Designing a nanobody against dephospho-CoA kinase

The target is dephospho-CoA kinase from Crocinitomicaceae: MLKIGLTGGIGSGKSIIGKVLTIMGYPVFNSDDNAKLLMTESNDVKNEIKNVFGEEAYIDNQLNRSFLANKIFKNSAYKEQLNAIVHPAVRKAFHKWSKEQDASIIFNEAAILFETGRYTDFDYTILVTAPEEVRINRVIIRDGSNVQAVKDRINNQWPDEKKADLASYIITNDDSSLVTQQIEVILAEVKRADNQRKHN

The starting nanobody, numbered sequentially along its chain, is: QVQLQESGGGLVQPGGSLRLSCAASGSLFLYNQMGWYRQAPGKQREQVATIKGLAFIKYADSVKGRFTISRDNAKNTVYLQMNSLKPEDTAVYYCNAKKRPFGGGNGDSWGQGTQVTVSS

Modelled complex:
């Protein structure tokens, strides 16, 4: 079983690539959605969050997002502590989910892959890119944000050039490139490279 | 095994222009970086221009503002537009592809080269 990391910065259209892979019949684990699910539904994760942030982290068994955001804003060390709880739980959930899949290739879709060093957990990685102007426009249309707010969010992530140095493959998701052709070519190469690796 | 085939070299006067092409035997989407390098007689091969993805471009200081790298993914071709050519640009120009830098350690793929001669 090959494990492929799928990532891209804000406004890159990573989720579109994940949807195409799903339509093509590949299992796709969404790490961002599972992180949210675990914080809401996992007793182990909830208890660890409460131990760090206090019982106020939850109201009526629901995540108190504003409380956590305020704590993290006041002290950035809380962001690292939250990630130290959530990231291992997502990793464990992915491993469990991966054992349930009857597929030769599976994907893990995550917004932050290279920044956390988690790219080393995968056999291959795919970086979804788009020109910054395209990304900004997509986020403005989607979220109703202003240009500067979107630029600030982009600047809080690694630049795509830095990620491109580590990625196995790069997909360009601009308004003029066919993403399905790029996916098909990459997957054919991954299958060929995996067959050669098995015979060595 | 990827094959790269350069074309478009030749003899040109100083101040002239040439457009080099590099046709790849496979999809350019398989390569994290495409690039142009050159080697003058008795000198080491040097980087001229590289492109990662569609937009992450670097130029050697000696060619900035005169040379433009681009790619056409539909034609699996990388270009080097060379303007305001100087005698110092005389070299064999090589196309280079880096297939993937992580997860297996692949070597570079090189074309056979195309001669560019800038002479009055």
């Amino acid at each position: 079983m090959l494990k492929i990391g799928l990532t891209g910065g804000i406004g890159s259209g990573k989720s579109i690539i994940g949807k195409v892979l799903t339509i093509m019949g590949y299992p796709v684990f969404n790490s961002d959605d599972n992180a949210k699910l675990l914080m809401t539904e996992s007793n182990d994760v909830k208890n660890e969050i409460k131990n760090v942030f206090g019982e106020e982290a939850y109201i009526d068994n629901q995540l108190n997002r504003s409380f956590l955001a305020n704590k993290i804003f006041k002290n950035s060390a809380y962001k690292e502590q939250l990630n130290a709880i959530v990231h291992p739980a997502v990793r464990k959930a992915f491993h469990k989910w991966s054992k349930e899949q009857d597929a030769s290739i599976i994907f893990n879709e995550a917004a932050i892959l290279f920044e956390t060093g988690r790219y080393t957990d995968f056999d291959y990685t795919i970086l979804v890119t788009a020109p910054e102007e395209v990304r900004i426009n997509r986020v403005i249309i989607r979220d109703g944000s202003n240009v500067q707010a979107v630029k600030d969010r982009i600047n809080n992530q690694w630049p795509d050039e830095k990620k491109a140095d580590l990625a196995s493959y790069i997909i360009t998701n601009d308004d003029s490139s066919l993403v399905t052709q790029q996916i098909e070519v990459i997957l054919a190469e991954v299958k060929r490279a995996d067959n050669q690796r098995k015979h060595n | 095994q990827v094959q790269l085939q350069e074309s478009g070299g030749g003899l040109v006067q100083p101040g002239g222009s040439l457009r080099l092409s590099c046709a790849a035997s496979g999809s350019l989407f398989l390569y994290n970086q495409m690039g142009w390098y050159r080697q003058a007689p008795g000198k080491q091969r040097e980087q001229v221009a590289t492109i990662k993805g569609l937009a992450f471009i670097k130029y050697a200081d000696s060619v900035k503002g005169r040379f433009t790298i681009s790619r056409d993914n539909a034609k699996n071709t990388v270009y080097l537009q060379m303007n305001s050519l100087k005698p110092e640009d005389t070299a064999v120009y090589y196309c280079n592809a880096k297939k993937r830098p992580f997860g297996g350690g692949n070597g570079d793929s090189w074309g056979q080269g195309t001669q560019v001669t800038v002479s009055s």

Every structure here is modeled, and every verdict on binding is a prediction drawn from such a model, not a measurement.

What happens when the nanobody takes F56R in its second binding loop, CDR2, together with R100Q in its third, CDR3? The candidate ranks worse than the starting design, which remains the current lead. Neither molecule can be placed reliably on the target, so no contacts can explain the difference.

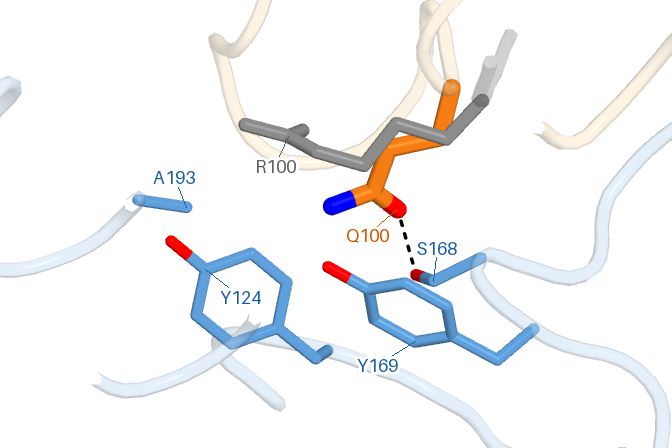
R100Q is shown with the old side chain in gray, the new one in orange, and target residues Tyr124, Ser168, Tyr169 and Ala193 in blue. Throughout, dashed lines are the polar contacts of just the one model drawn; some don't hold up in repeat predictions, and the text doesn't count them.

How does the small CDR2 replacement G53S fare? It scores below the current lead. Serine adds a hydroxyl group and allows less backbone freedom than glycine, but the binding position is still uncertain, and so is the cause.

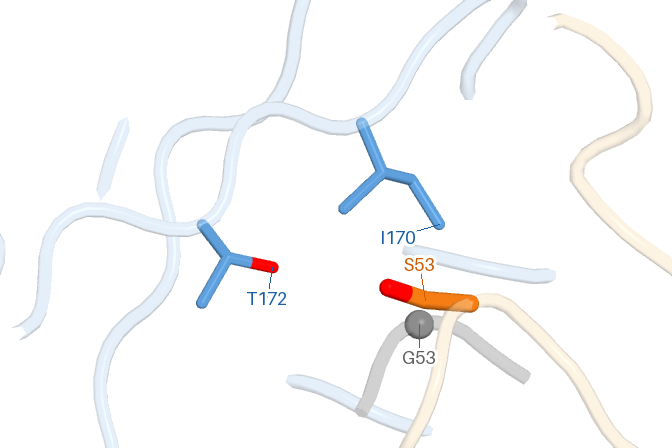
G53S is shown with target residues Ile170 and Thr172.

What about a larger polar side chain at the same place, G53N? Predicted affinity falls again, still without a dependable pose. The two results may mean that this loop prefers glycine's small size or flexibility.

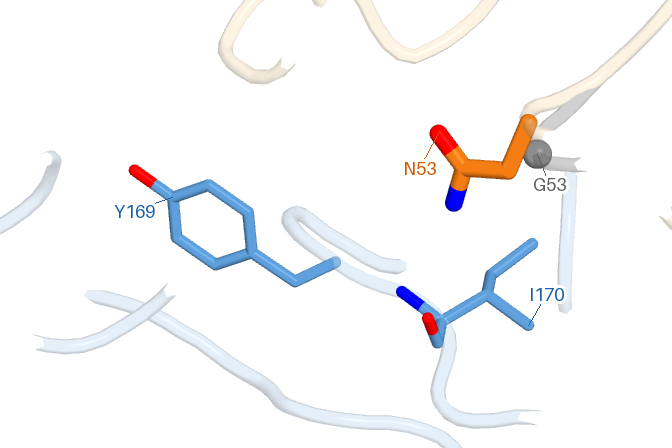
G53N is shown near target Tyr169 and Ile170, with the old binder laid onto the new pose.

In CDR1, what comes of exchanging one ring for a more polar one with F29H? Predicted binding is reduced, and the starting design stays in place. Neither version settles clearly on the target, which leaves the loss unexplained.

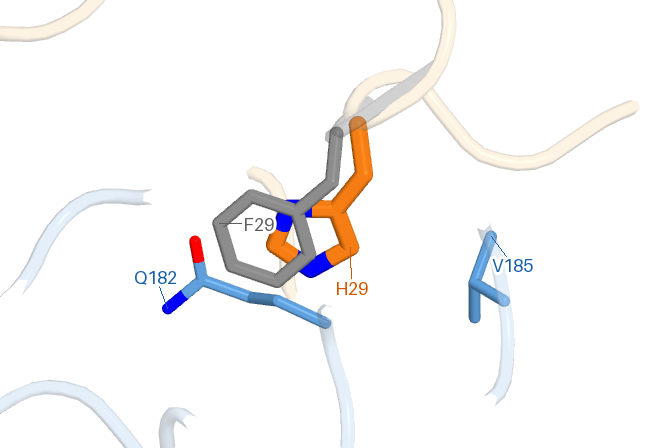
F29H is shown with target residues Gln182 and Val185.

What do two positive charges in CDR3, F102R and G103R, do? The candidate ranks far better and becomes the current lead. The nanobody now has a well-defined pose, in which its Arg102 lies against target Asp123 and Tyr124 and forms a salt bridge, a pairing of opposite charges, with Asp123. That pairing plausibly anchors the loop, even though both new arginines sit near the target's positively charged Arg197. Because the replacements arrive together, this result cannot divide the credit between them.

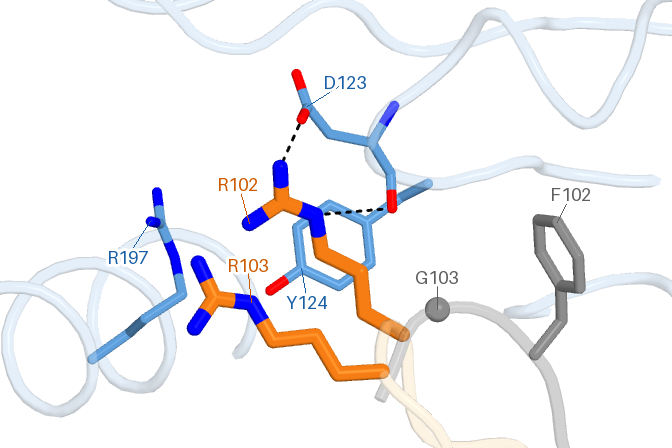
F102R and G103R are shown with target Asp123, Tyr124 and Arg197, with the old binder laid onto the new pose.

And what of two negative charges, S27D in CDR1 and F56E in CDR2? Predicted affinity falls sharply, and both are discarded. In the current lead, Ser27 only grazes target Val185, while Phe56 rests on target Thr129, Asp160 and Glu161. The candidate no longer has a reliable pose. A glutamate in place of that ring would face two acidic residues, so repulsion is a likely cause, though S27D may contribute.

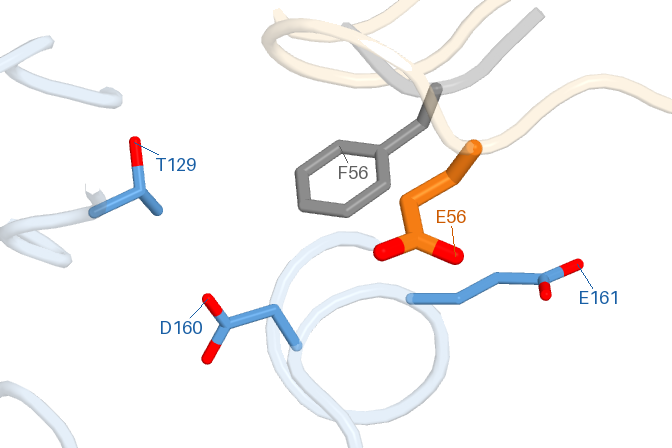
F56E is shown with target residues Thr129, Asp160 and Glu161.

How does P101L in CDR3 compare? It scores above the current lead and is carried forward. Pro101 makes no lasting contact, and Leu101 only brushes target Asp123 and Tyr124. The clearer gains lie elsewhere: binder Phe56 reaches target Ala164, binder Lys99 packs against target Glu189, and binder Arg103 hydrogen-bonds to the backbone of target Thr120. Removing proline's constraint may let the loop, and the nanobody with it, sit more snugly.

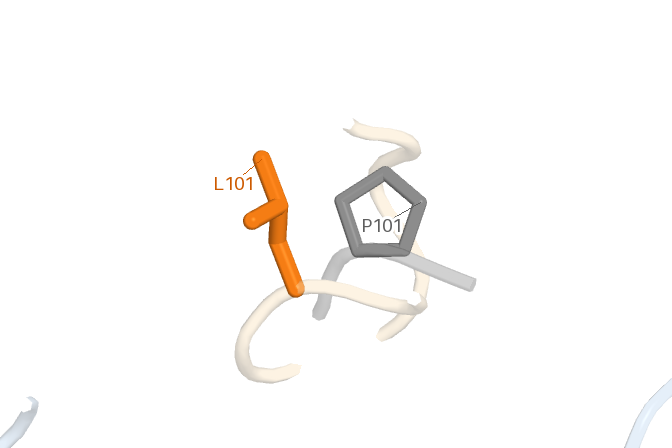
P101L is shown, with no target residue close enough to be drawn.

What follows from removing a CDR1 side chain with L30G? The candidate ranks far worse, so Leu30 stays. That leucine packs against target Val185 and Glu189, whereas glycine scarcely reaches Tyr169 and Glu189. Binder Asn32 also loses a hydrogen bond to the backbone of target Ala164, and binder Lys99 loses its packing against Glu189. New contacts from binder Phe29 to target Val185 and binder Arg102 to target Leu2 do not compensate. Leucine's nonpolar bulk appears important for covering the helix that carries Val185.

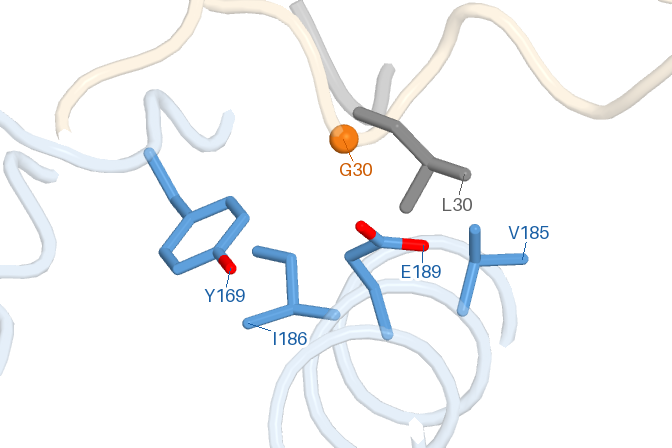
L30G is shown with target residues Tyr169, Val185, Ile186 and Glu189.

What if CDR3 trades a charge for a nonpolar side chain through R103L? Predicted binding is reduced, and the replacement is dropped. Binder Arg103 packs against target Asp123, forms a salt bridge with it, and hydrogen-bonds to the backbone of target Thr120. Leucine keeps only a hydrogen bond between its own backbone and that of Asp123, which suggests that the side-chain interactions matter.

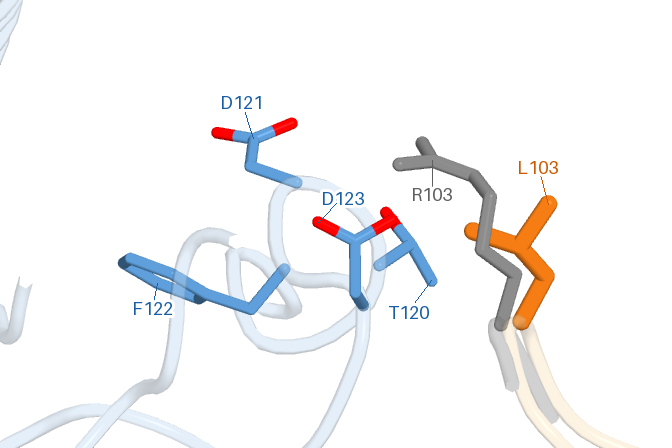
R103L is shown with target residues Thr120, Asp121, Phe122 and Asp123.

Where does a candidate with L54M in CDR2 and R103S in CDR3 land? It scores below the current lead, and neither replacement is kept. Met54 touches target Thr172 just as leucine does, but Ser103 holds none of arginine's contacts. Packing shifts elsewhere too: binder Leu30 and Arg100 gain target Tyr169 and Ala167, respectively, while binder Phe56 and Lys99 lose Ala164 and Glu189. The missing arginine is the likelier cause, although this pair does not isolate it.

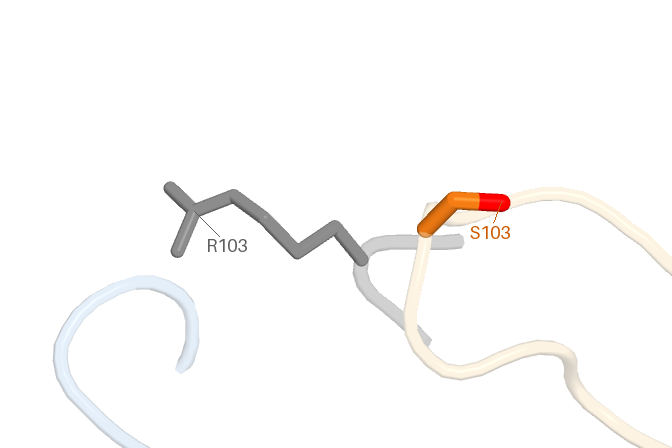
R103S is shown with the old binder laid onto the new pose and no target residue near enough to draw.

What does a bigger aromatic side chain in CDR2, F56W, bring? Predicted affinity falls, so Phe56 remains. Both side chains lie against target Thr129, Asp160, Glu161 and Ala164, and the contacts therefore do not explain the loss. Tryptophan's extra bulk finds no new partner.

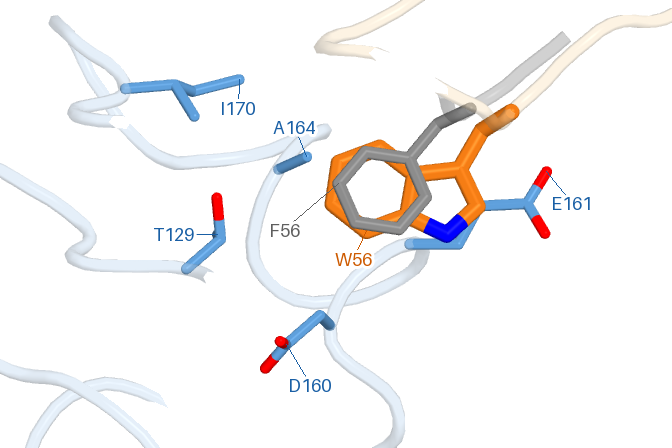
F56W is shown with target residues Thr129, Asp160, Glu161, Ala164 and Ile170.

Back in CDR3, how does R100T perform? It ranks worse and is set aside. Binder Arg100 hydrogen-bonds to the backbone of target Asp165 and lies along Leu166 and Ser168. Threonine bonds to the backbone of target Ala167 instead and packs only against Ser168, while binder Phe56 loses touch with target Ala164. The thinner packing may account for the decline.

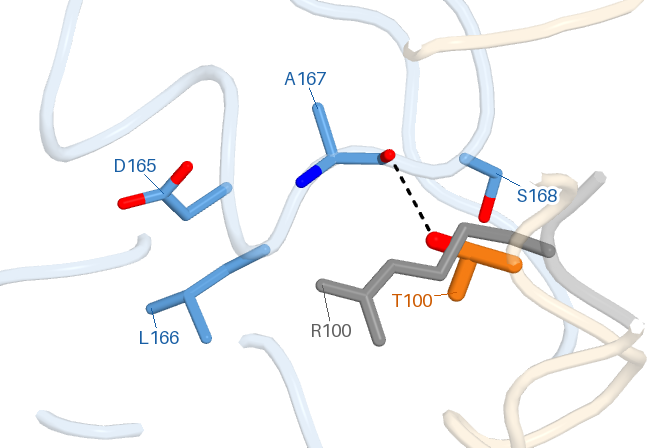
R100T is shown with target residues Asp165, Leu166, Ala167 and Ser168.

What about proline at that position, R100P? Predicted binding is improved, and this candidate becomes the current lead. Pro100 gives up arginine's hydrogen bond to target Asp165 and its contact with Leu166, and instead sits against target Ser168 and Tyr169. Binder Asn32 also loses hydrogen bonds to the backbone of target Ala164 and Ala167. Proline's nonpolar ring meeting the tyrosine, perhaps helped by a stiffer loop, seems to outweigh those losses.

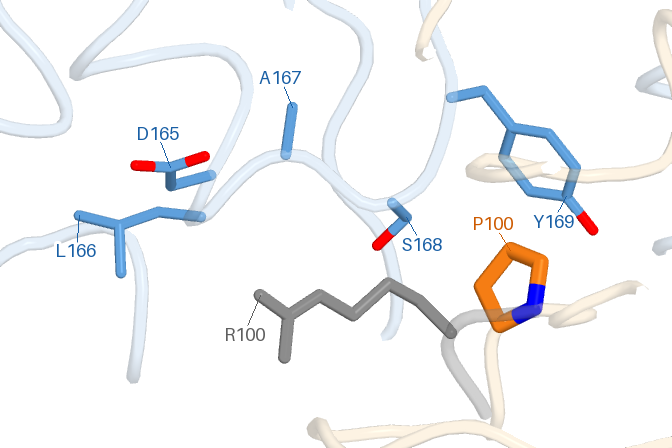
R100P is shown with the target stretch from Asp165 to Tyr169.

What happens when R103G restores the starting residue at this CDR3 position? The candidate scores below the current lead, and Arg103 is retained. Glycine preserves the bond between its backbone and that of target Asp123, but loses the salt bridge, the packing and the bond to target Thr120. Binder Lys52 gains contacts with target Ala167 and Ile170, and binder Arg102 with target Leu2, without making up the difference. As with leucine, the backbone bond alone appears insufficient.

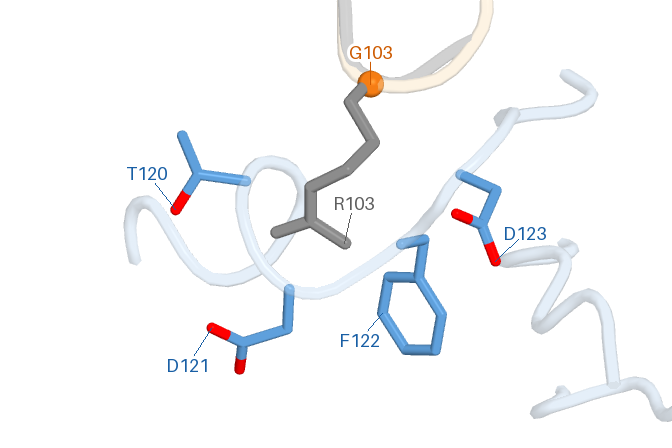
R103G is shown with target residues Thr120, Asp121, Phe122 and Asp123.

How does CDR3 respond to a polar amide, P100N? Predicted affinity falls steeply, so proline stays. Asn100 trades the packing against target Ser168 and Tyr169 for hydrogen bonds to the backbone of Asp165 and Ala167. Binder Asn32 regains its bonds to target Ala164 and Ala167, and binder Lys58 forms a salt bridge with target Glu161. However, binder Lys99 no longer packs against target Glu189, and binder Arg102 moves away from target Tyr124 and Arg197. Polar groups must shed water to pair up, which may be why these new bonds fail to repay the lost packing.

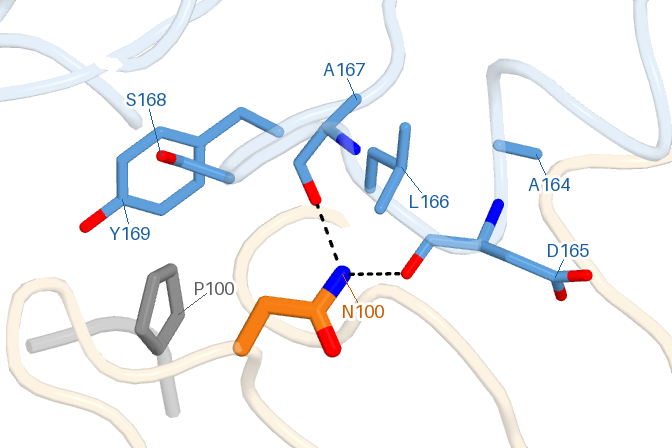
P100N is shown with the target stretch from Ala164 to Tyr169.

One position along, what is the effect of L101M? Predicted binding is essentially unchanged, and the current lead keeps Leu101. Both side chains make only glancing contact with target Asp123 and Tyr124. This fits the idea that the earlier gain here comes from removing proline more than from anything particular to leucine.

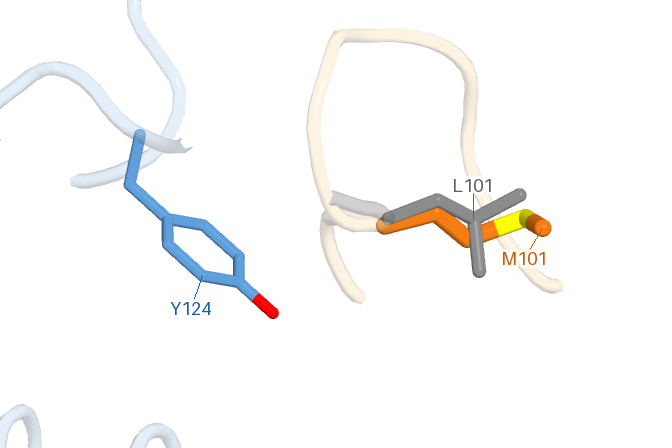
L101M is shown with target residue Tyr124.

What does an aromatic ring in CDR2, L54Y, do? The candidate ranks about the same, and Leu54 is kept. Tyrosine maintains leucine's contact with target Thr172 and extends to Pro131, but the added contact brings no clear benefit.

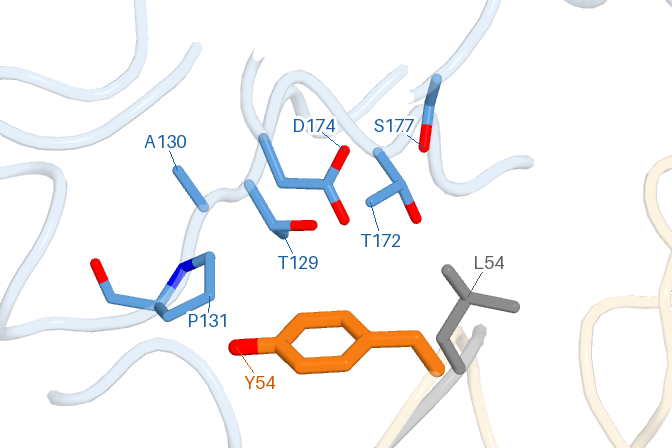
L54Y is shown with nearby target residues, including Pro131, Thr172 and Asp174.

What comes of a short, uncharged side chain in CDR3, R102T? It scores far below the current lead and is rejected. Binder Arg102 lies against target Asp123, Tyr124 and Arg197 and forms a salt bridge with Asp123, whereas threonine has no persistent contact. Binder Lys52 also loses its packing against target Ala164, though binder Asn32 recovers a bond to the backbone of target Ala167. Arginine's reach and charge pairing appear to be worth much more than any relief from repulsion by Arg197.

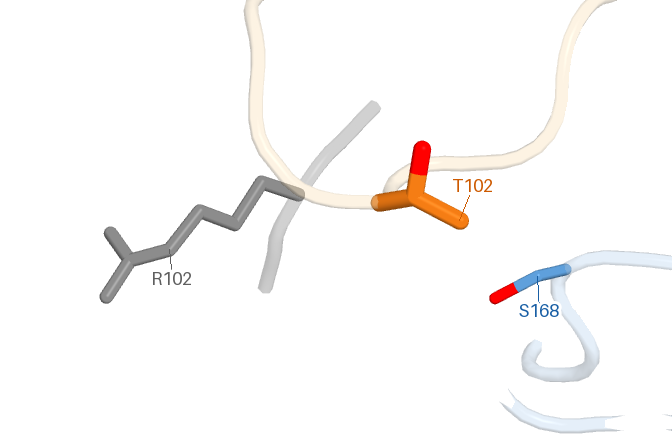
R102T is shown with target Ser168, with the old binder laid onto the new pose.

The best design overall carries R100P, P101L, F102R and G103R, has a confidently modeled interface, and ranks far better than the start. Its sequence is: QVQLQESGGGLVQPGGSLRLSCAASGSLFLYNQMGWYRQAPGKQREQVATIKGLAFIKYADSVKGRFTISRDNAKNTVYLQMNSLKPEDTAVYYCNAKKPLRRGGNGDSWGQGTQVTVSS

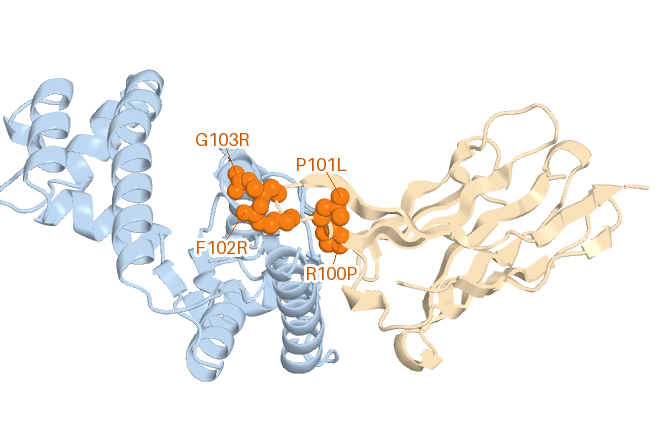
The whole final complex is shown with the target in pale blue, the binder in pale orange, and the side chains that differ from the start as orange spheres.

Against this target, the predictions favor a pair of long, positively charged side chains at binder positions 102 and 103, both paired with target Asp123. Arg102 also covers target Tyr124, and Arg103 reaches the backbone of target Thr120. Just before them, the predictions favor proline at position 100, against target Ser168 and Tyr169, and a more flexible residue such as leucine or methionine at 101.

Outside CDR3, they favor nonpolar bulk at binder position 30, over target Val185 and Glu189, and phenylalanine at 56, over target Thr129, Asp160, Glu161 and Ala164. Position 54 accepts leucine or tyrosine about equally. The final model also has salt bridges from binder Lys52 and Lys58 to target Asp165 and from binder Lys99 to target Glu189, although no candidate tests those lysines directly.

The predictions argue against replacing either arginine with an uncharged residue, stripping the side chain from Leu30, enlarging Phe56 to tryptophan and, probably, putting an acid at position 56. They also disfavor short polar residues at position 100, where close packing appears to count for more than extra hydrogen bonds.